# Interface substitutions in a minibinder against a Thermomonospora MarR family regulator

The binder covered a largely helical surface of a DNA-binding MarR family transcriptional regulator from Thermomonospora, where exposed nonpolar side chains lay among arginines and acidic residues.

Target sequence: MTRTRTFGGPGISPGYLLWRATLRWQRRVTMALKPLGLTYVQYVLLEGLWRFDAQGRCPSQRELADQAATDVMMTSQVVRVLADKGLLRRAVDPRDARKRVLTITPEGRELAERAMEVVAGADDDYFGGVGDRRALLALLGRLAFPGERGRARDGGGPAAR

Starting binder, 89 residues: MSRRELSPEELQRLLASLTEEELRRAADEFVRNNPEFPRELVLERFRFMKAMARRRSPRSRAYFASLRRRYPEAYREISEIVARVLARR

Structure prediction before any mutation:
Amino acid sequence: MTRTRTFGGPGISPGYLLWRATLRWQRRVTMALKPLGLTYVQYVLLEGLWRFDAQGRCPSQRELADQAATDVMMTSQVVRVLADKGLLRRAVDPRDARKRVLTITPEGRELAERAMEVVAGADDDYFGGVGDRRALLALLGRLAFPGERGRARDGGGPAAR
Amino acid sequence: MSRRELSPEELQRLLASLTEEELRRAADEFVRNNPEFPRELVLERFRFMKAMARRRSPRSRAYFASLRRRYPEAYREISEIVARVLARR
Repeated sequence: MTRTRTFGGPGISPGYLLWRATLRWQRRVTMALKPLGLTYVQYVLLEGLWRFDAQGRCPSQRELADQAATDVMMTSQVVRVLADKGLLRRAVDPRDARKRVLTITPEGRELAERAMEVVAGADDDYFGGVGDRRALLALLGRLAFPGERGRARDGGGPAAR
Repeated sequence: MSRRELSPEELQRLLASLTEEELRRAADEFVRNNPEFPRELVLERFRFMKAMARRRSPRSRAYFASLRRRYPEAYREISEIVARVLARR
């Protein structure tokens, strides 16, 4: 059955291409992380925690899941695995004793940084054939970070009224 | 005359010193010159670069050398922006 609203070339869906490219990319990243003992989701959450730490922040598990765009139940399972590996700890928020937050350990920080280097190499390999990488980054960035425009459309908050 | 470009060590040192307000100003200036990039993405990248710069590890030094090699035009622009933001102190 032919799609009536397909864009580009011979009627190929951009969404299909995005999905297929994402799966291929994720497979390559997963293979690159394997020698470090990290799954893809473990890397995503550890790197996310590293970013919070670099900002001087200790996120809740919910905040980490939101940043990483990962399922809440999966996030909980993976955080336990990372804690068992000594890469993060649960702690009390120093600004609010009733709040539980996550902190990265020195071992977690080192592994996150090594993993980021490995993923950067996989990115180079995967995207190395794309001629205009700047344009690709700009287009993907608009999709991933829709900004005020996407916010107004999705939210429908007071400013939209 | 070529524009002054910071060495990887100089850029790392200056980035590590930026305040959050200065990072926001740097991101705003970059977006002004490159409006195709979302501001949120650019700001996140400046925060990442500061985070990497502050680690002062062999990996962080290699990151900045690689950034210069892989993205020379962006590297030069980032260097100029960081220098301008700090000049306003």

All structures and changes in binding were computed, not measured. Target residues are identified as such; all others belong to the binder.

Initially, the loop carrying E36 and F37 lay against target R134 and A138, helix 3 ran from target F145 to target W50, and helix 4 faced target E113, E117 and D124. Each variant was built on and compared with the working design, the best so far, and only improvements were carried forward.

## 1. L41Y+R45K

In the L41Y+R45K variant, the predicted interaction with the target was essentially preserved. In helix 3, tyrosine rested against target F145 as leucine had, while K45 no longer approached the like-charged target R51. The pose shifted without evident benefit, and neither substitution was kept.

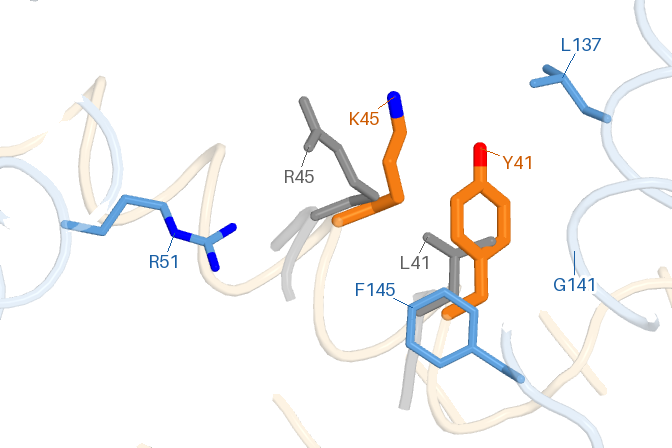
L41Y+R45K near target R51 and F145, with old side chains gray, new ones orange and target residues blue. Each close-up shows one of several predicted models, with close polar atoms joined by dashes; only those that persist from model to model count as bonds in the text.

## 2. L41R+R47N

The computed outcome of L41R+R47N for engagement of the target was a large loss. No reliable pose emerged. Since R47 had made no stable target contact, the likelier cause was the charge replacing leucine beside target F145.

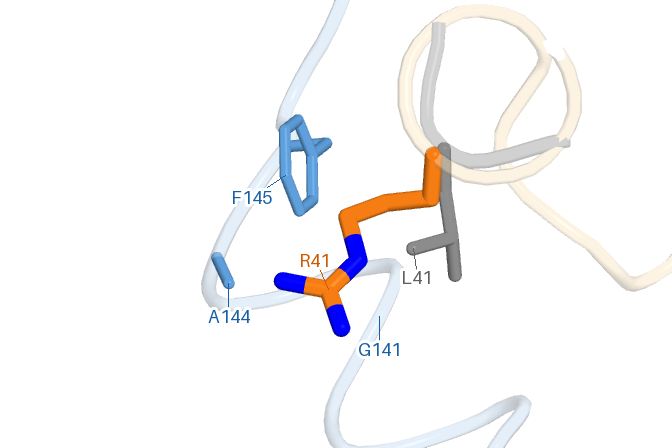
L41R, laid onto the earlier design's pose, near target G141, A144 and F145.

## 3. F48W+A51Y

Predicted affinity following F48W+A51Y turned out far lower. In helix 3, F48 had nestled among target W50, R51 and M116, with A51 also against target W50. Enlarging both may have overcrowded this patch, although the complex was too uncertain to show it.

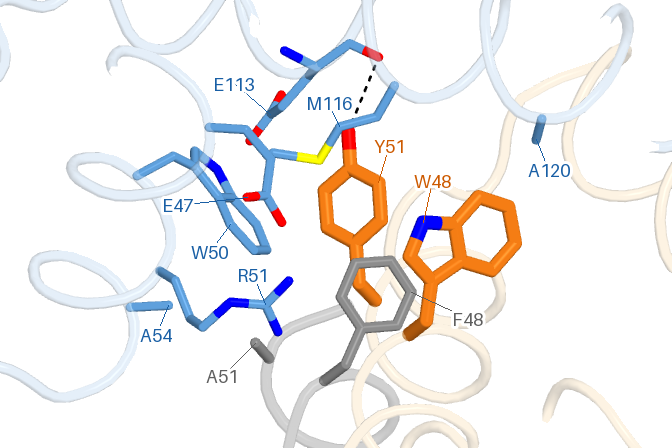
F48W+A51Y beside target W50, R51 and M116.

## 4. E36K+E44P

E36K+E44P was predicted to make the binder engage the target much less well, leaving no dependable pose. Lysine reversed the charge of a loop residue that had formed a salt bridge with target R134. Proline removed the acidic partner of target R51 and could have distorted helix 3. Either might explain the loss.

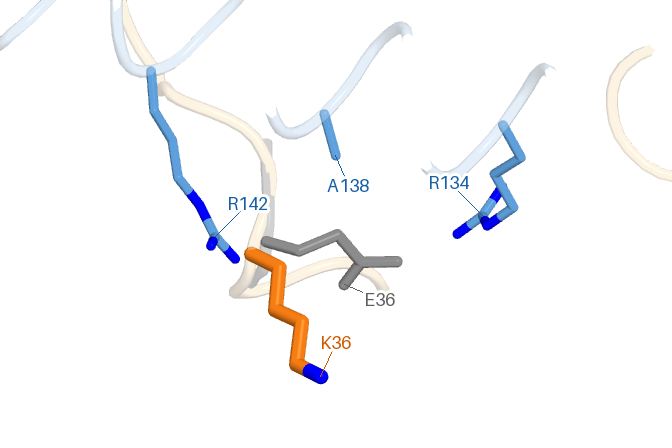
E36K, superimposed on the earlier design's pose, near target R134, A138 and R142.

## 5. A51I+R55H

A51I+R55H yielded a binder roughly equivalent to the working design in computed affinity. Isoleucine retained contact with target W50 and reached target Q55. In the following loop, histidine also stayed against target W50, but exchanged salt bridges to target D53 and E113 for a hydrogen bond to the latter. Gains and losses may have cancelled, and the pair was not kept.

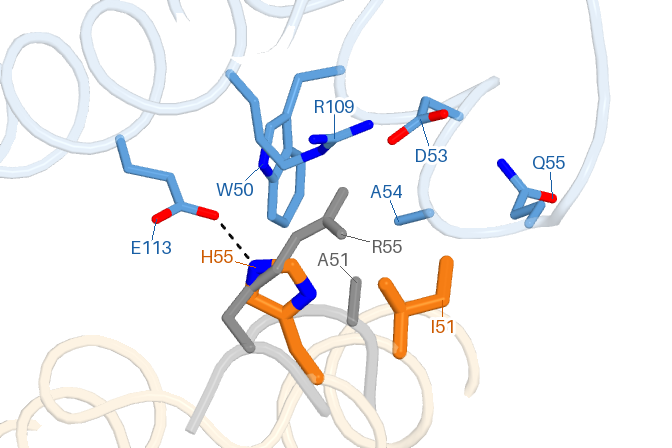
A51I+R55H around target W50, D53, Q55 and E113.

## 6. N33A+R59Y

Relative to the working design, N33A+R59Y raised predicted affinity, and both substitutions were carried forward. R59, in helix 4, had paired with target E110 and E117 but lay near the positive target R114. Tyrosine instead settled against target E113, M116 and E117, plausibly relieving repulsion while covering nonpolar surface. Position 33, in helix 2, made no lasting target contact in either form, though an indirect contribution remained possible.

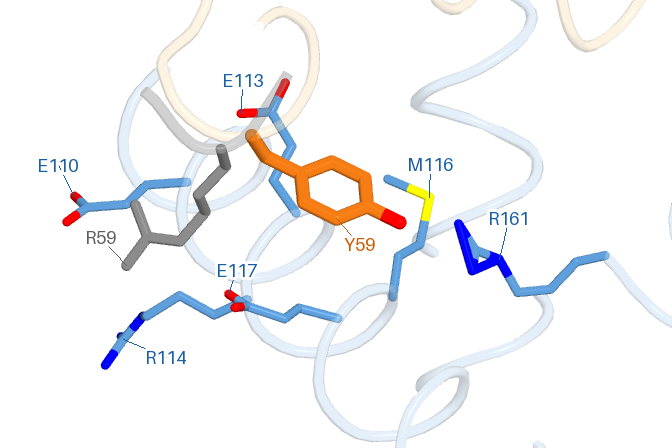
R59Y among target E113, R114, M116 and E117.

## 7. Y59R+R70N

In the Y59R+R70N variant, the modelled interaction was weakened. The pose moved, and the restored arginine met target E117 and V118 without tyrosine's contact with target M116. Farther along helix 4, N70 replaced a salt bridge to target D124 with hydrogen bonds to target D124 and R133. The result fitted a preference for Y59 without isolating it.

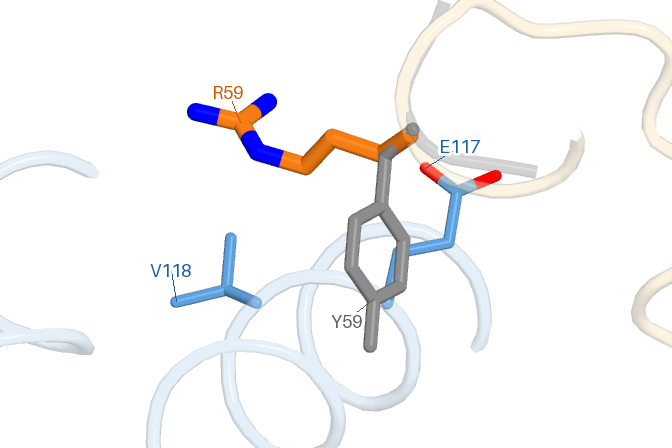
Y59R near target E117 and V118, with the old binder laid onto the new pose.

## 8. F48L+Y59D

The predicted outcome of F48L+Y59D was a large loss of engagement. In an altered pose, leucine still reached target W50 but not target R51. Aspartate gave up target M116 and E117 and placed a negative charge beside target E113. Reduced packing and repulsion probably acted together.

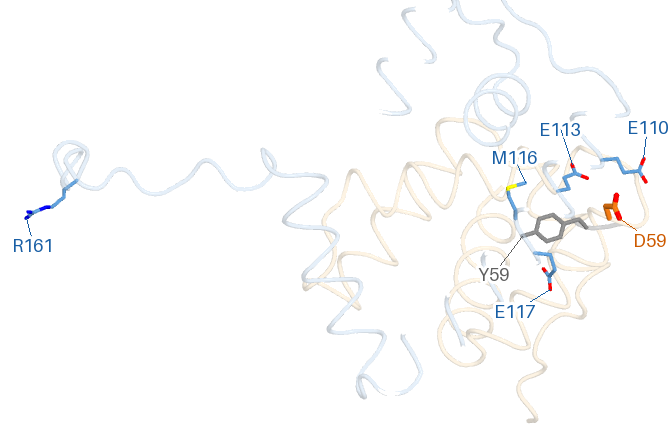
Y59D beside target E113, M116 and E117.

## 9. E44W+A62R

Computed affinity following E44W+A62R turned out higher, and the pair entered the working design. Neither position had been consistently engaging the target in the preceding working design. The broad ring of W44 now spanned target R51 and F145, while R62, in helix 4, formed a salt bridge with target E117. Either addition, or both, could have supplied the gain.

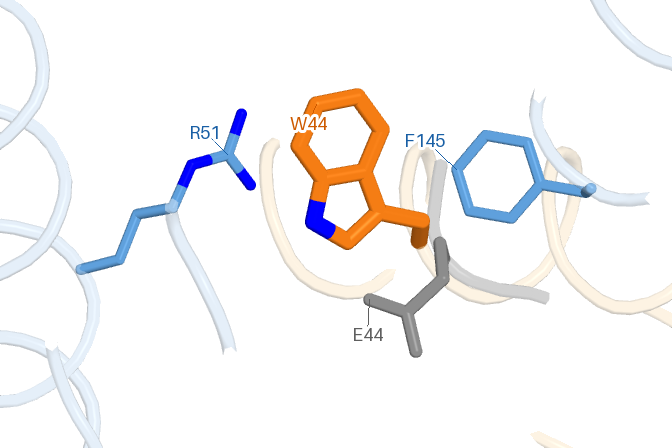
E44W beside target R51 and F145.

## 10. E36Y+L41F

E36Y+L41F made the design bind less well in the prediction. Tyrosine kept a backbone hydrogen bond to target R142 and lay along target A138 and L139, but forfeited the salt bridge to target R134. F41 touched target G141 as well as target F145, and the pose changed. The added packing apparently did not compensate for the lost charge pair.

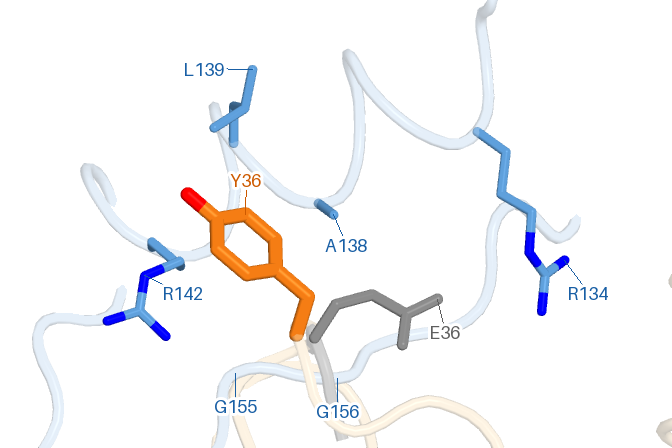
E36Y near target R134, A138, L139 and R142.

## 11. L41F+Y71E

L41F+Y71E yielded a tighter predicted binder and was adopted. Phenylalanine again covered target G141 and F145, where glycine's lack of a side chain may let a flat ring approach closely. Loop position 71 only grazed the target before and after. This suggested that F41 was useful and E36Y had caused the preceding loss, although E71 might also have benefited from the nearby positive target R133.

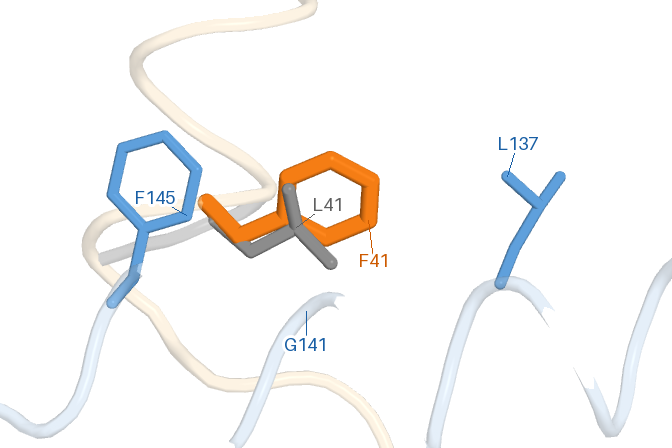
L41F beside target L137, G141 and F145.

## 12. F48I+R55D

With the working design as the baseline, F48I+R55D lowered predicted affinity. Isoleucine merely brushed target R51, abandoning phenylalanine's contacts with target W50 and M116. Aspartate gained a salt bridge to target R109, but lost target W50 and faced a like charge in target E113, formerly arginine's partner. Both substitutions thus withdrew from target W50, a plausible source of the loss.

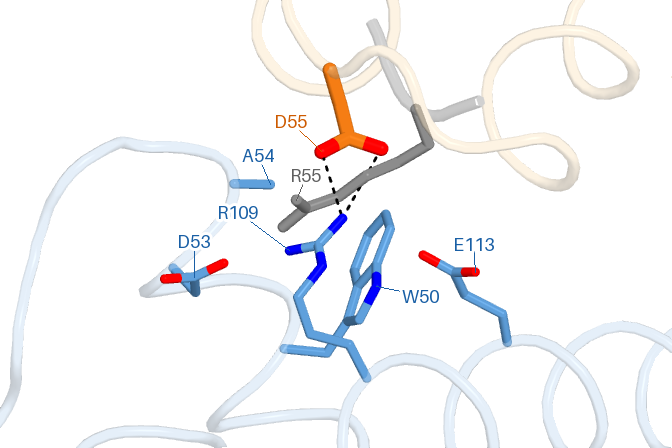
R55D among target W50, R109 and E113.

## 13. Y59V+A74E

In the Y59V+A74E variant, the computed interaction was weakened. Valine contacted target E113 and E117 but not target M116, suggesting that a small nonpolar side chain could not replace the ring. In helix 5, E74 lost alanine's marginal contact with target R134, and the salt bridge from E77 to that arginine also disappeared.

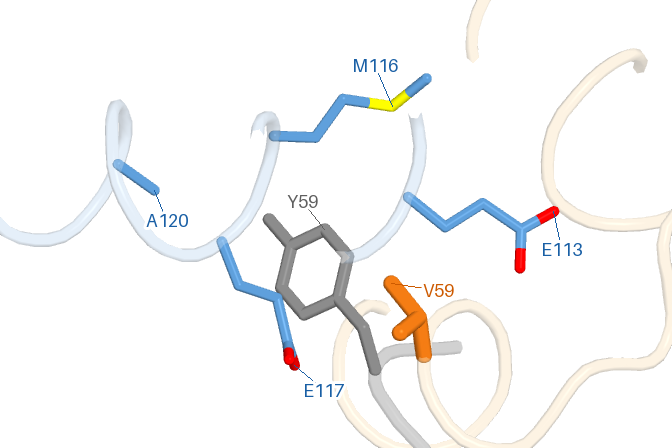
Y59V near target E113, M116 and E117.

## 14. F37V+F48N

The outcome of F37V+F48N for modelled engagement was a loss. F37 had lain across target R134, L137 and A138, whereas valine scarcely reached the last of these. N48 offered a hydrogen bond to target R51 in place of broad aromatic packing. E36 also lost its salt bridge, so the cost may have extended beyond the substituted sites.

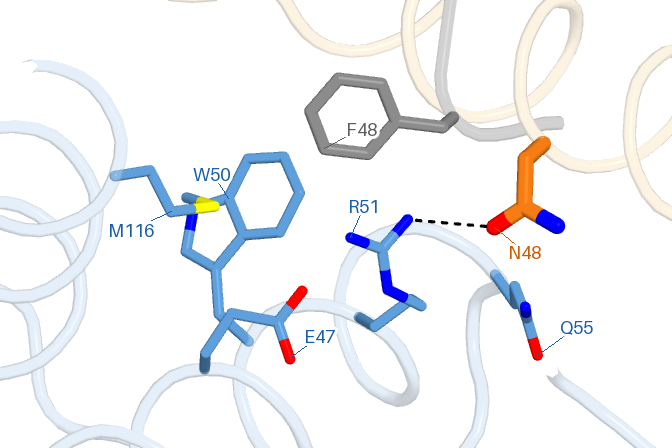
F48N beside target W50, R51 and M116.

## 15. F37I+F41G

Predicted affinity following F37I+F41G was much lower. Isoleucine only skimmed target R134, glycine lost contact with target G141 and F145, and W44 also parted from target F145. Removing both rings probably dismantled a continuous nonpolar contact, and glycine may additionally have loosened helix 3.

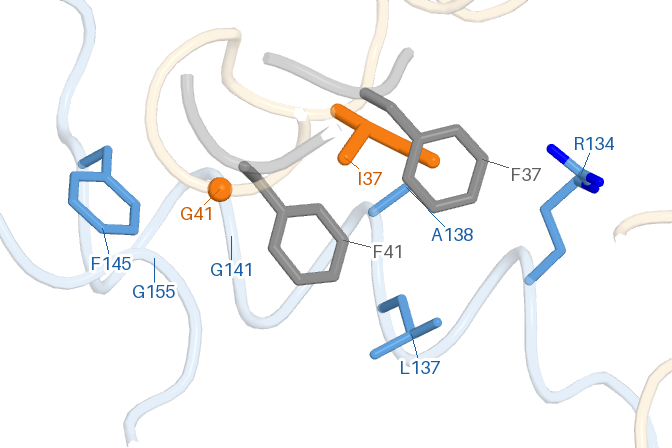
F37I+F41G facing target R134, L137, A138, G141 and F145.

## 16. F37M+A51Y

F37M+A51Y was predicted to make the design bind worse. Of phenylalanine's partners, methionine retained only target A138, and E36 again lost its bridge to target R134. Y51 met target A54 and Q55 instead of target W50, perhaps because it was too large for alanine's place.

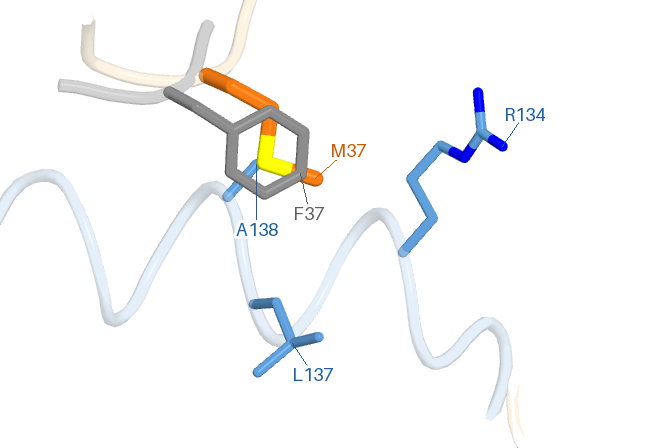
F37M near target R134, L137 and A138.

## 17. W44E+R62A

W44E+R62A yielded a looser binder in the computation. Glutamate formed a salt bridge with target R51 and still touched target F145, but alanine could not pair with target E117. Contacts from F48 to target W50 and from M52 to target M116 also lapsed. This reversal of variant 9 supported the value of W44 and R62 together, without separating them.

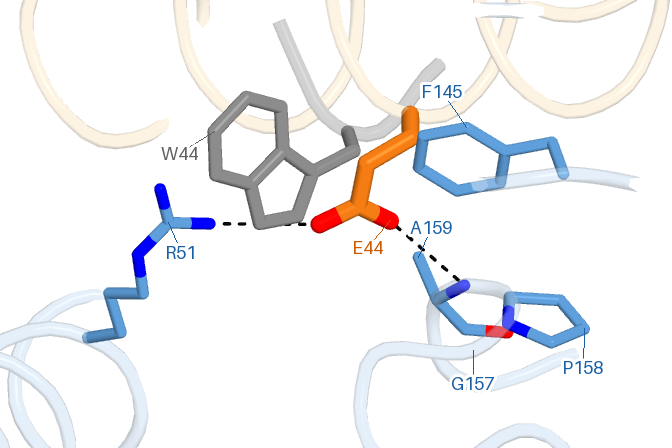
W44E beside target R51 and F145.

## The final design and the target's preferences

The best design was variant 11, which carried N33A+L41F+E44W+R59Y+A62R+Y71E. It was predicted to bind far better than the starting binder, with a confidently modelled interface.

Final sequence: MSRRELSPEELQRLLASLTEEELRRAADEFVRANPEFPREFVLWRFRFMKAMARRRSPYSRRYFASLRRREPEAYREISEIVARVLARR

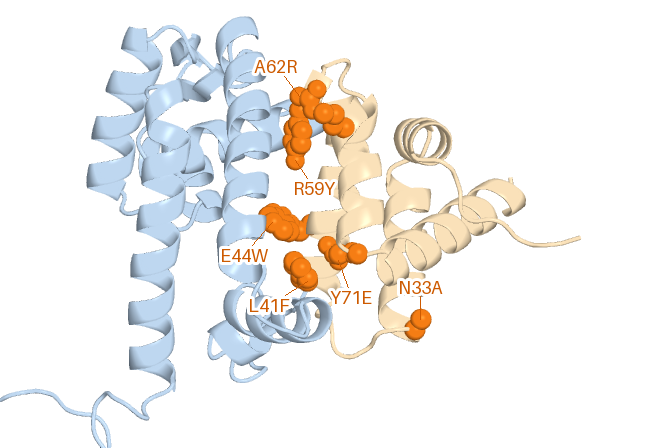
The final complex, with the target pale blue, the binder pale orange and side chains differing from the start as orange spheres.

Because substitutions came in pairs, preferences at single positions remained inferences. The predictions favored a series of aromatic side chains: F37 over target L137 and A138, F41 over target G141 and F145, W44 across target R51 and F145, F48 against target W50 and M116, and Y59 against target M116 and E117. A51, M52 and R55 completed the cover of target W50, where A51I+R55H was tolerated.

Around this core, the favored designs offered complementary charges: E36 and E77 for target R134, R55 for target E113, R62 for target E117 and R70 for target D124. The predictions disfavored variants with nonaromatic residues at binder positions 37, 48 or 59, added bulk at 48 and 51 together, arginine or glycine at 41, proline at 44, no acid at 36, or aspartate facing target E113.